# Substitutions in a minibinder against an MmcQ/YjbR family DNA-binding protein

The target is an MmcQ/YjbR family DNA-binding protein from Actinomycetes; the sequence used may be a single domain of it.

Target sequence: MAERPEVPAALLRRIRTVIDRFPECIEQDAWIGVCWRIRQQTVAHVFGGEDQLFRITFRAEPDEVAAFEHLGPPYFKTDWGSNVVGLVLDRETDWRELRELLTDSYCIQAPMKLAGRLRRPS

Starting minibinder, 78 residues and the first baseline: MSRSEEVRELFRRAYDRFKASGNTDDFGSLMYVLEKDKNNPLYQALKEAQDALESGSIEEKAAIVEEIVRVYREYARQ

Nobody measured binding here: the structures and the effects of every substitution are all outputs of a structure prediction model.

## E6Y/D25I

It seems that E6Y/D25I, when placed in the baseline, is strongly unfavorable to binding, as predicted. The baseline stayed as it was. In it, Glu6 on the binder's first helix formed a salt bridge with target Arg4 and also contacted target Trp31, while Asp25 on the second helix paired with target Arg37. The model could not place the variant reliably, so its new contacts can't be read. Both substitutions remove a negative charge that faced an arginine, which probably hurt, but the pair can't be separated.

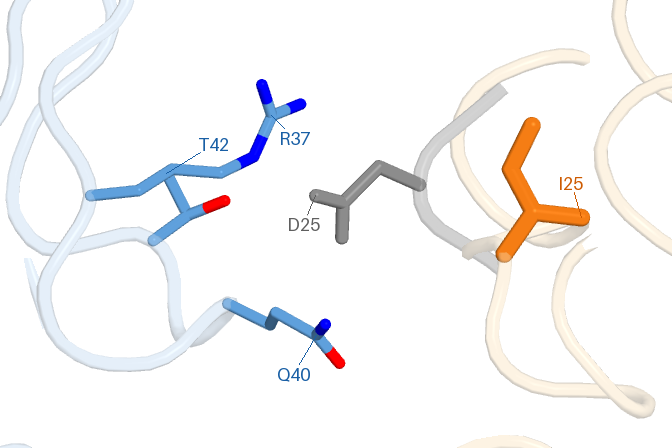
Close-up of D25I laid onto the earlier design's pose, with the old side chain gray, the new one orange, and target Arg37, Gln40 and Thr42 blue. Each close-up shows one of several predicted models, with close polar atoms joined by dashes; the description keeps to bonds found in a majority of the models.

## R13F

Evaluated R13F. This binder is predicted to bind more strongly than the baseline, and it became the new baseline. Position 13 is on the first helix, facing target Trp31. Arginine already lay against that ring; phenylalanine did too, and also reached target Ala30. Nearby, the binder's Arg17 picked up a hydrogen bond to the backbone of target Asp29. A plausible reason is that an aromatic, uncharged side chain suits a tryptophan and an alanine better than a charged one does.

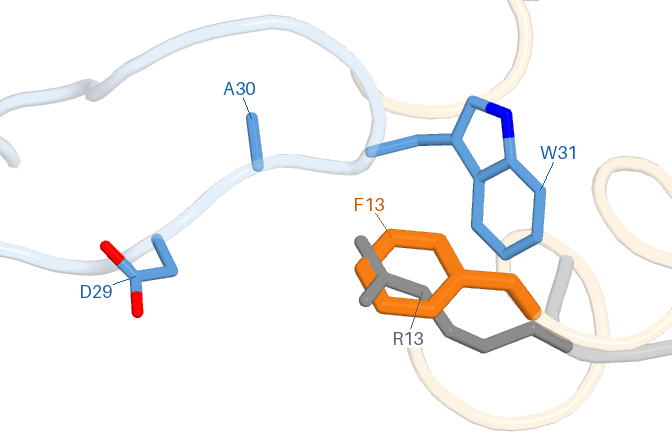
Close-up of R13F with target Asp29, Ala30 and Trp31.

## D25S

Scored D25S. Predicted verdict: a large loss, so the baseline stayed. In the current baseline, Asp25 formed a salt bridge with target Arg59 and hydrogen bonds with target Thr42 and Trp80. Serine kept only slight contact with target Cys35 and Thr42. Binder residues Asp26, Gln50 and Asp51 gained some contacts, but Glu6 and Phe13 lost some of theirs on the first helix. The likely reason is charge: serine is polar and small, but it can't form a salt bridge with an arginine.

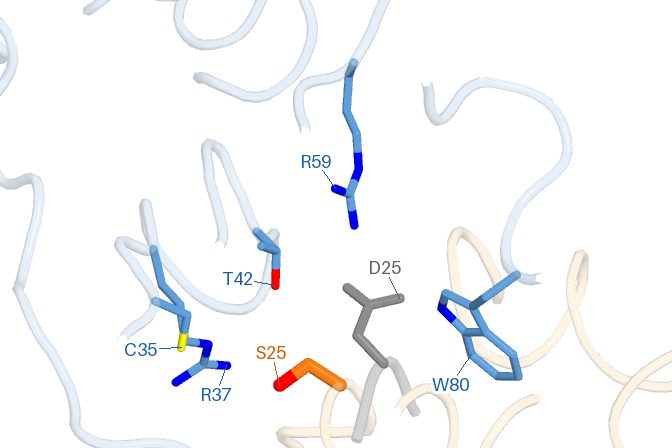
Close-up of D25S with target Cys35, Arg37, Thr42, Arg59 and Trp80.

## F27Y/Q50E

It seems that F27Y/Q50E, when placed in the baseline, is strongly unfavorable to binding, as predicted; it was not carried forward. Phe27, on the second helix, sat against target Trp80, and the tyrosine held no lasting contact with the target. Gln50, on the third helix, touched the same tryptophan and hydrogen-bonded to the backbone of target Asp79 and Gly81. Glutamate kept the tryptophan and Gly81 but lost Asp79. Placing a negative charge near an aspartate is a likely problem, though this pair alone can't say which substitution cost more.

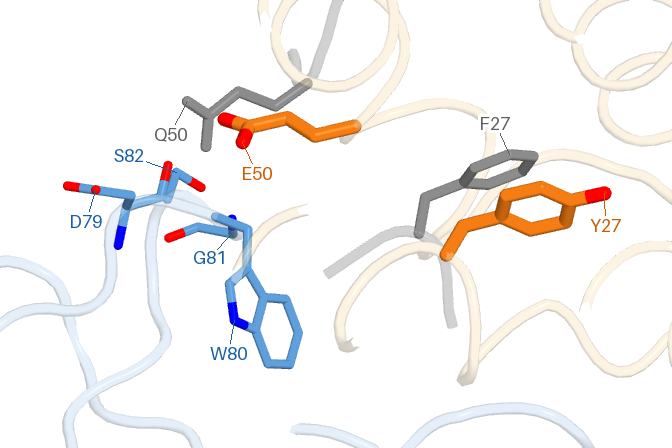
Close-up of Q50E and F27Y with target Asp79, Trp80, Gly81 and Ser82.

## V33F/L46A

Evaluated V33F/L46A. This binder is predicted to bind more weakly than the baseline, which was kept. Neither position did much at the interface: Val33 on the second helix lightly touched target Arg4 and Ile32, and Leu46 on the third grazed target Trp80. Afterward, Phe33 touched only Ile32, and Ala46 still grazed the tryptophan. The larger changes were elsewhere, where the binder's Arg3 lost its salt bridge with target Glu50 and Glu6 lost its own with Arg4. Those losses may explain the drop, but not which substitution caused them.

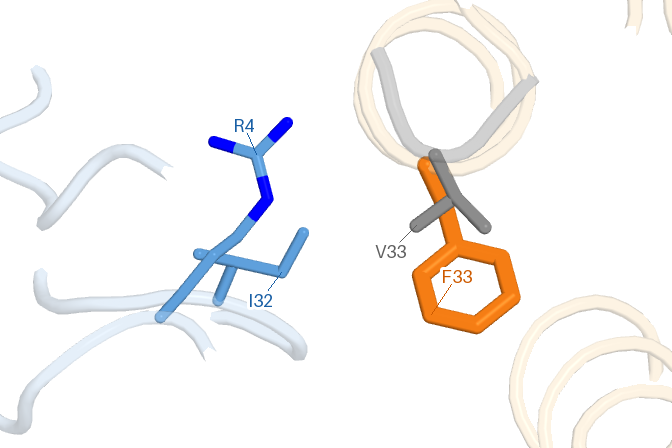
Close-up of V33F with target Arg4 and Ile32.

## R13F reverted to a charge: F13D/Q50E

Scored F13D/Q50E. Predicted verdict: a large loss, with no change of baseline. Phe13 had been lying against target Ala30 and Trp31, and Gln50 against Trp80 while hydrogen-bonding to the backbone of Asp79 and Gly81. The variant had no dependable predicted pose. Aspartate is small and charged, so it probably makes a poor replacement for an aromatic ring beside a tryptophan. Q50E was again part of a poor combination, but still not tested by itself.

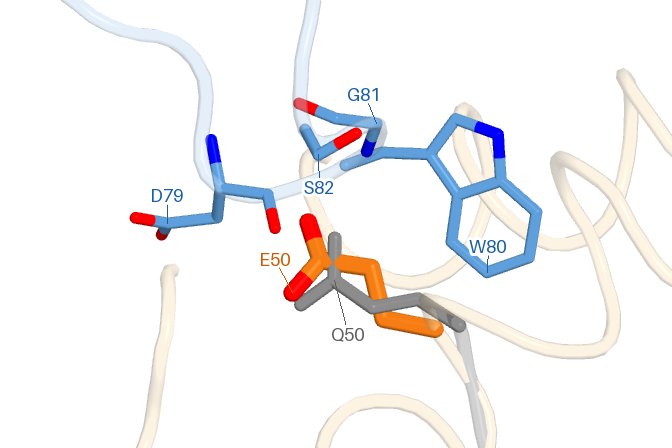
Close-up of Q50E laid onto the earlier design's pose, with target Asp79, Trp80, Gly81 and Ser82.

## Y32R

It seems that Y32R, when placed in the baseline, is unfavorable to binding, as predicted, so the baseline stood. Tyr32, on the second helix, rested against target Ile32 and Phe47. The arginine found no stable partner, and the whole binder was predicted to sit differently on the target. The simplest inference is that a long charged side chain is a poor match for a spot lined by isoleucine and phenylalanine. With the pose itself changed, contact-by-contact comparison means little here.

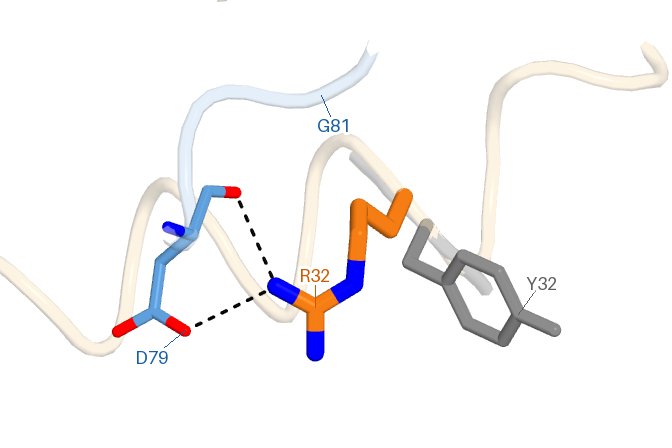
Close-up of Y32R, with the old binder laid onto the new pose and target Asp79 and Gly81 drawn.

## N23D

Evaluated N23D. This binder is predicted to bind far more weakly than the baseline, which was retained. Asn23 lies in the loop between the first two helices, where it hydrogen-bonded to target Arg37 and to the backbone of target Gln40. Aspartate formed a salt bridge with Arg37 but lost the Gln40 bond. Glu6 also lost its contacts with target Trp31, and Tyr32 let go of Ile32. A new salt bridge might have been expected to help, and the contacts don't fully explain so large a drop.

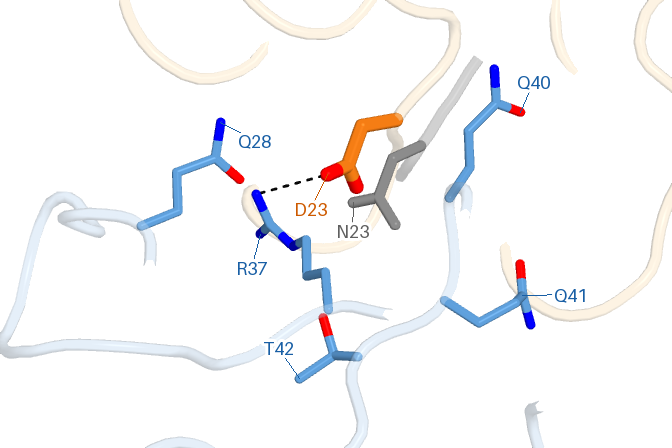
Close-up of N23D with target Gln28, Arg37, Gln40, Gln41 and Thr42.

## F27L/G28A

Scored F27L/G28A. Predicted verdict: loss, and the baseline was unchanged. These neighbors on the second helix both face target Trp80. Leu27 still touched the tryptophan, and Ala28 made fuller contact with it than Gly28 had. Away from the site, Glu6 lost its contacts with target Trp31. Replacing an aromatic ring with an aliphatic side chain beside a tryptophan could be the weak point, but the two substitutions were made together, so that remains a guess.

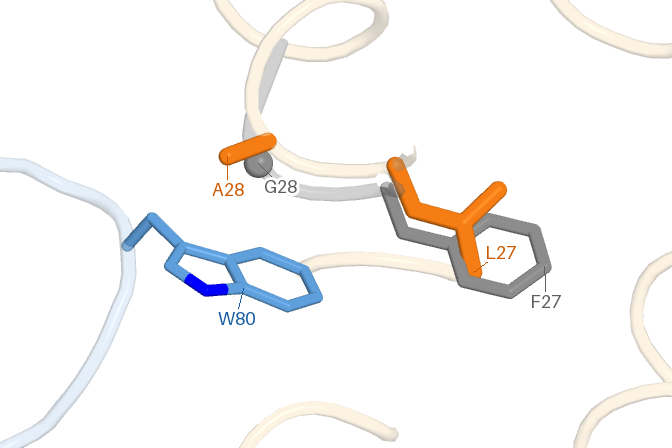
Close-up of G28A and F27L with target Trp80.

## E6R/K36R

It seems that E6R/K36R, when placed in the baseline, is strongly unfavorable to binding, as predicted. It was set aside. Glu6 held a salt bridge with target Arg4 plus contacts with Trp31; Lys36, in the loop after the second helix, held one with target Glu50. No trustworthy pose came back. K36R keeps the positive charge, whereas E6R puts a positive charge opposite an arginine, so E6R is the likelier culprit, though this variant doesn't prove it.

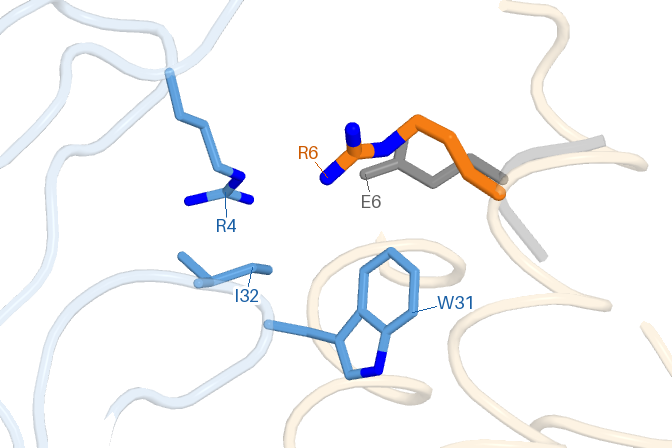
Close-up of E6R with target Arg4, Trp31 and Ile32.

## F27Y

Evaluated F27Y. This binder is predicted to bind more weakly than the baseline, which stayed in place. Here the substitution was alone, and Tyr27 did stay against target Trp80, as Phe27 had. The listed losses were on the first helix: Phe13 no longer reached target Ala30, and Arg17 no longer lay against Gln28. Tyrosine's added hydroxyl may be unwelcome in a mostly nonpolar contact. The drop was smaller than when Q50E came with it, which suggests that Q50E added harm in that background.

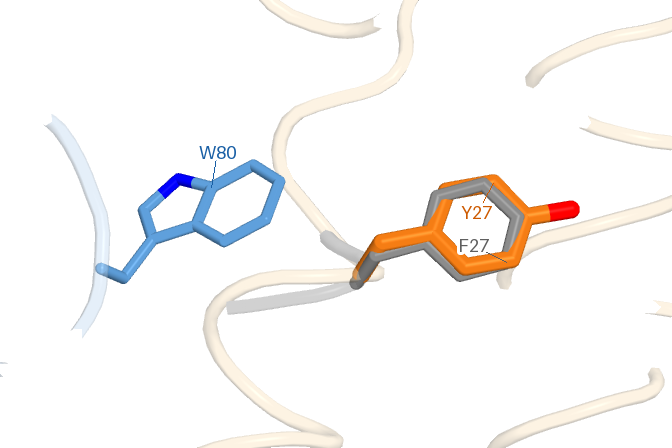
Close-up of F27Y with target Trp80.

## R3L/S29Y

Scored R3L/S29Y. Predicted verdict: a large loss, so nothing was carried forward. Arg3, near the start of the first helix, paired with target Glu50 despite sitting close to the like-charged Arg4. Ser29, on the second helix, only brushed target Ile32 and His45. The model gave no pose worth reading in detail. Leucine gives up the charge that met Glu50, and tyrosine is much bulkier than serine; either could be responsible.

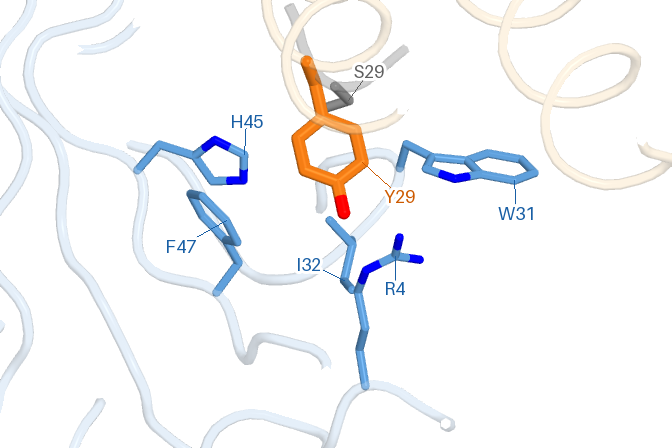
Close-up of S29Y with target Arg4, Trp31, Ile32, His45 and Phe47.

## E6R

It seems that E6R, when placed in the baseline, is strongly unfavorable to binding, as predicted, and the baseline held. With Lys36 left alone, the result was still a large drop and an unreliable pose. The substitution is therefore damaging by itself. The inference is simple: Glu6 offered target Arg4 an opposite charge, and arginine offers it a like one.

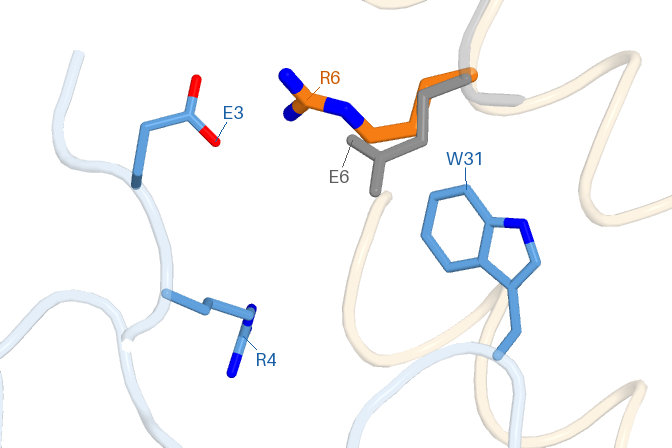
Close-up of E6R with target Glu3, Arg4 and Trp31.

## L10A

Evaluated L10A. This binder is predicted to bind more strongly than the baseline, and it became the new one. Position 10 faces target Trp31 from the first helix, and alanine still touched that ring. Other binder residues gained contacts: Asp25 with the backbone of target Thr42, Tyr32 with His45, and Gln50 with the backbone of Ser82. Glu6 lost its contacts with Trp31, so those seem dispensable. Perhaps the smaller side chain eased the fit, but the contacts don't establish that.

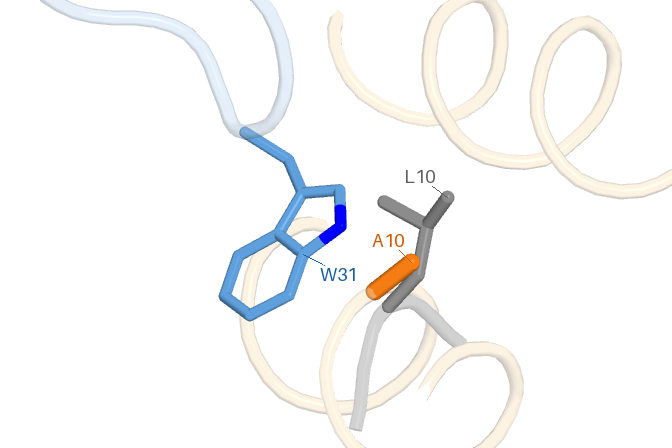
Close-up of L10A with target Trp31.

## K38H

Scored K38H. Predicted verdict: neutral, so the baseline was kept. Lys38, in the loop before the third helix, formed a salt bridge with target Asp79; histidine only grazed it. Glu54 also lost its salt bridge with target Arg59, while Glu6 and Val33 gained contact with Trp31. These gains may have offset the losses, and the Lys38 salt bridge doesn't look decisive.

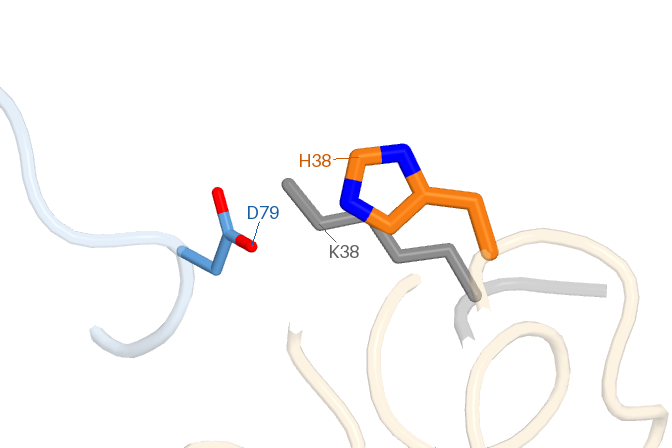
Close-up of K38H with target Asp79.

## E35Y

It seems that E35Y, when placed in the baseline, is inconsequential for binding, as predicted; the baseline remained. Glu35, near the end of the second helix, formed a salt bridge with target Arg4. Tyrosine instead hydrogen-bonded to target Glu50 and lay against it. One polar partnership was apparently traded for another of similar worth.

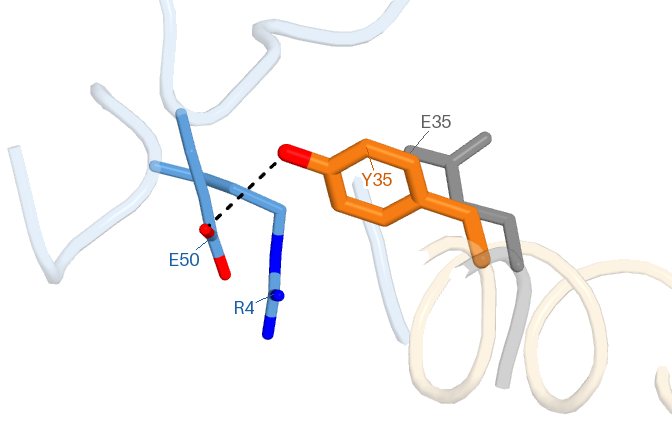
Close-up of E35Y with target Arg4 and Glu50.

## N23Q/G28A

Evaluated N23Q/G28A. This binder is predicted to bind more strongly than the baseline, and it replaced it. Asn23 had contacted only target Gln40. Gln23 hydrogen-bonded to target Gln28 and lay against Arg37 and Gln40, while Ala28 made fuller contact with Trp80 than glycine had. Glutamine's longer, uncharged side chain may simply reach more partners. The two substitutions share the credit, since neither was tested alone.

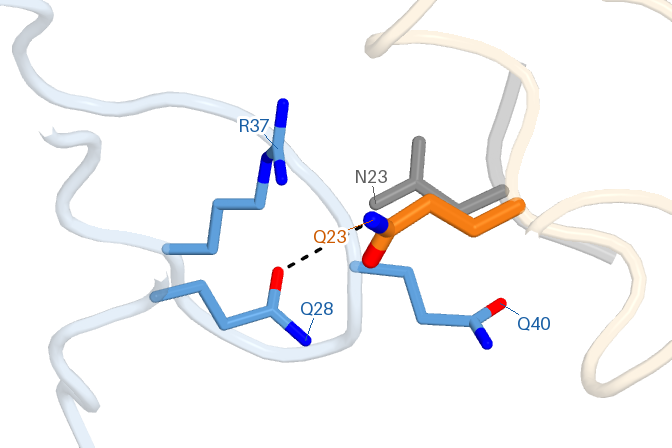
Close-up of N23Q with target Gln28, Arg37 and Gln40.

## The final design

The best design carries R13F, L10A, N23Q and G28A, and is predicted to bind far more strongly than the starting one.

Final binder sequence: MSRSEEVREAFRFAYDRFKASGQTDDFASLMYVLEKDKNNPLYQALKEAQDALESGSIEEKAAIVEEIVRVYREYARQ

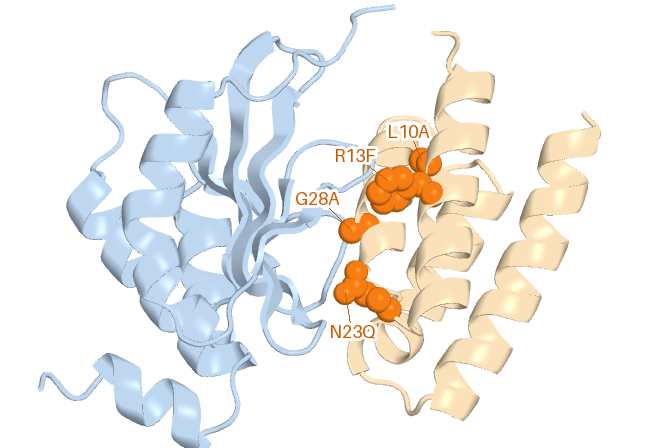
The whole final complex, with the target pale blue, the binder pale orange, and the side chains that differ from the start as orange spheres.

## What this target wants from a binder

The predictions favor covering two target tryptophans. Trp31 is met by the first helix, where position 13 favors an aromatic side chain and position 10 a small one. Trp80 is met by Phe27, Ala28, Met31, Tyr32, Gln50 and Leu53. Phenylalanine is the best choice tried at 27, and Tyr32 should not become arginine. Alanine at 28 appeared in one better and one worse pair, so its own value is open.

Around these rings, charge needs matching. Keep a negative residue at 6 for target Arg4 and at 25 for Arg59; every replacement tried at either position came with a large predicted loss. Arg3 pairs with target Glu50, though its replacement was tested only alongside S29Y. At 23, a neutral polar side chain is favored over aspartate, with glutamine promising but tested only with G28A. Positions 35 and 38 tolerated the changes tried.

Avoid like charges facing each other, and be wary of glutamate at 50, which appeared only in poor pairs. Finally, a new contact is no guarantee: N23D gained a salt bridge and was still predicted to be much worse.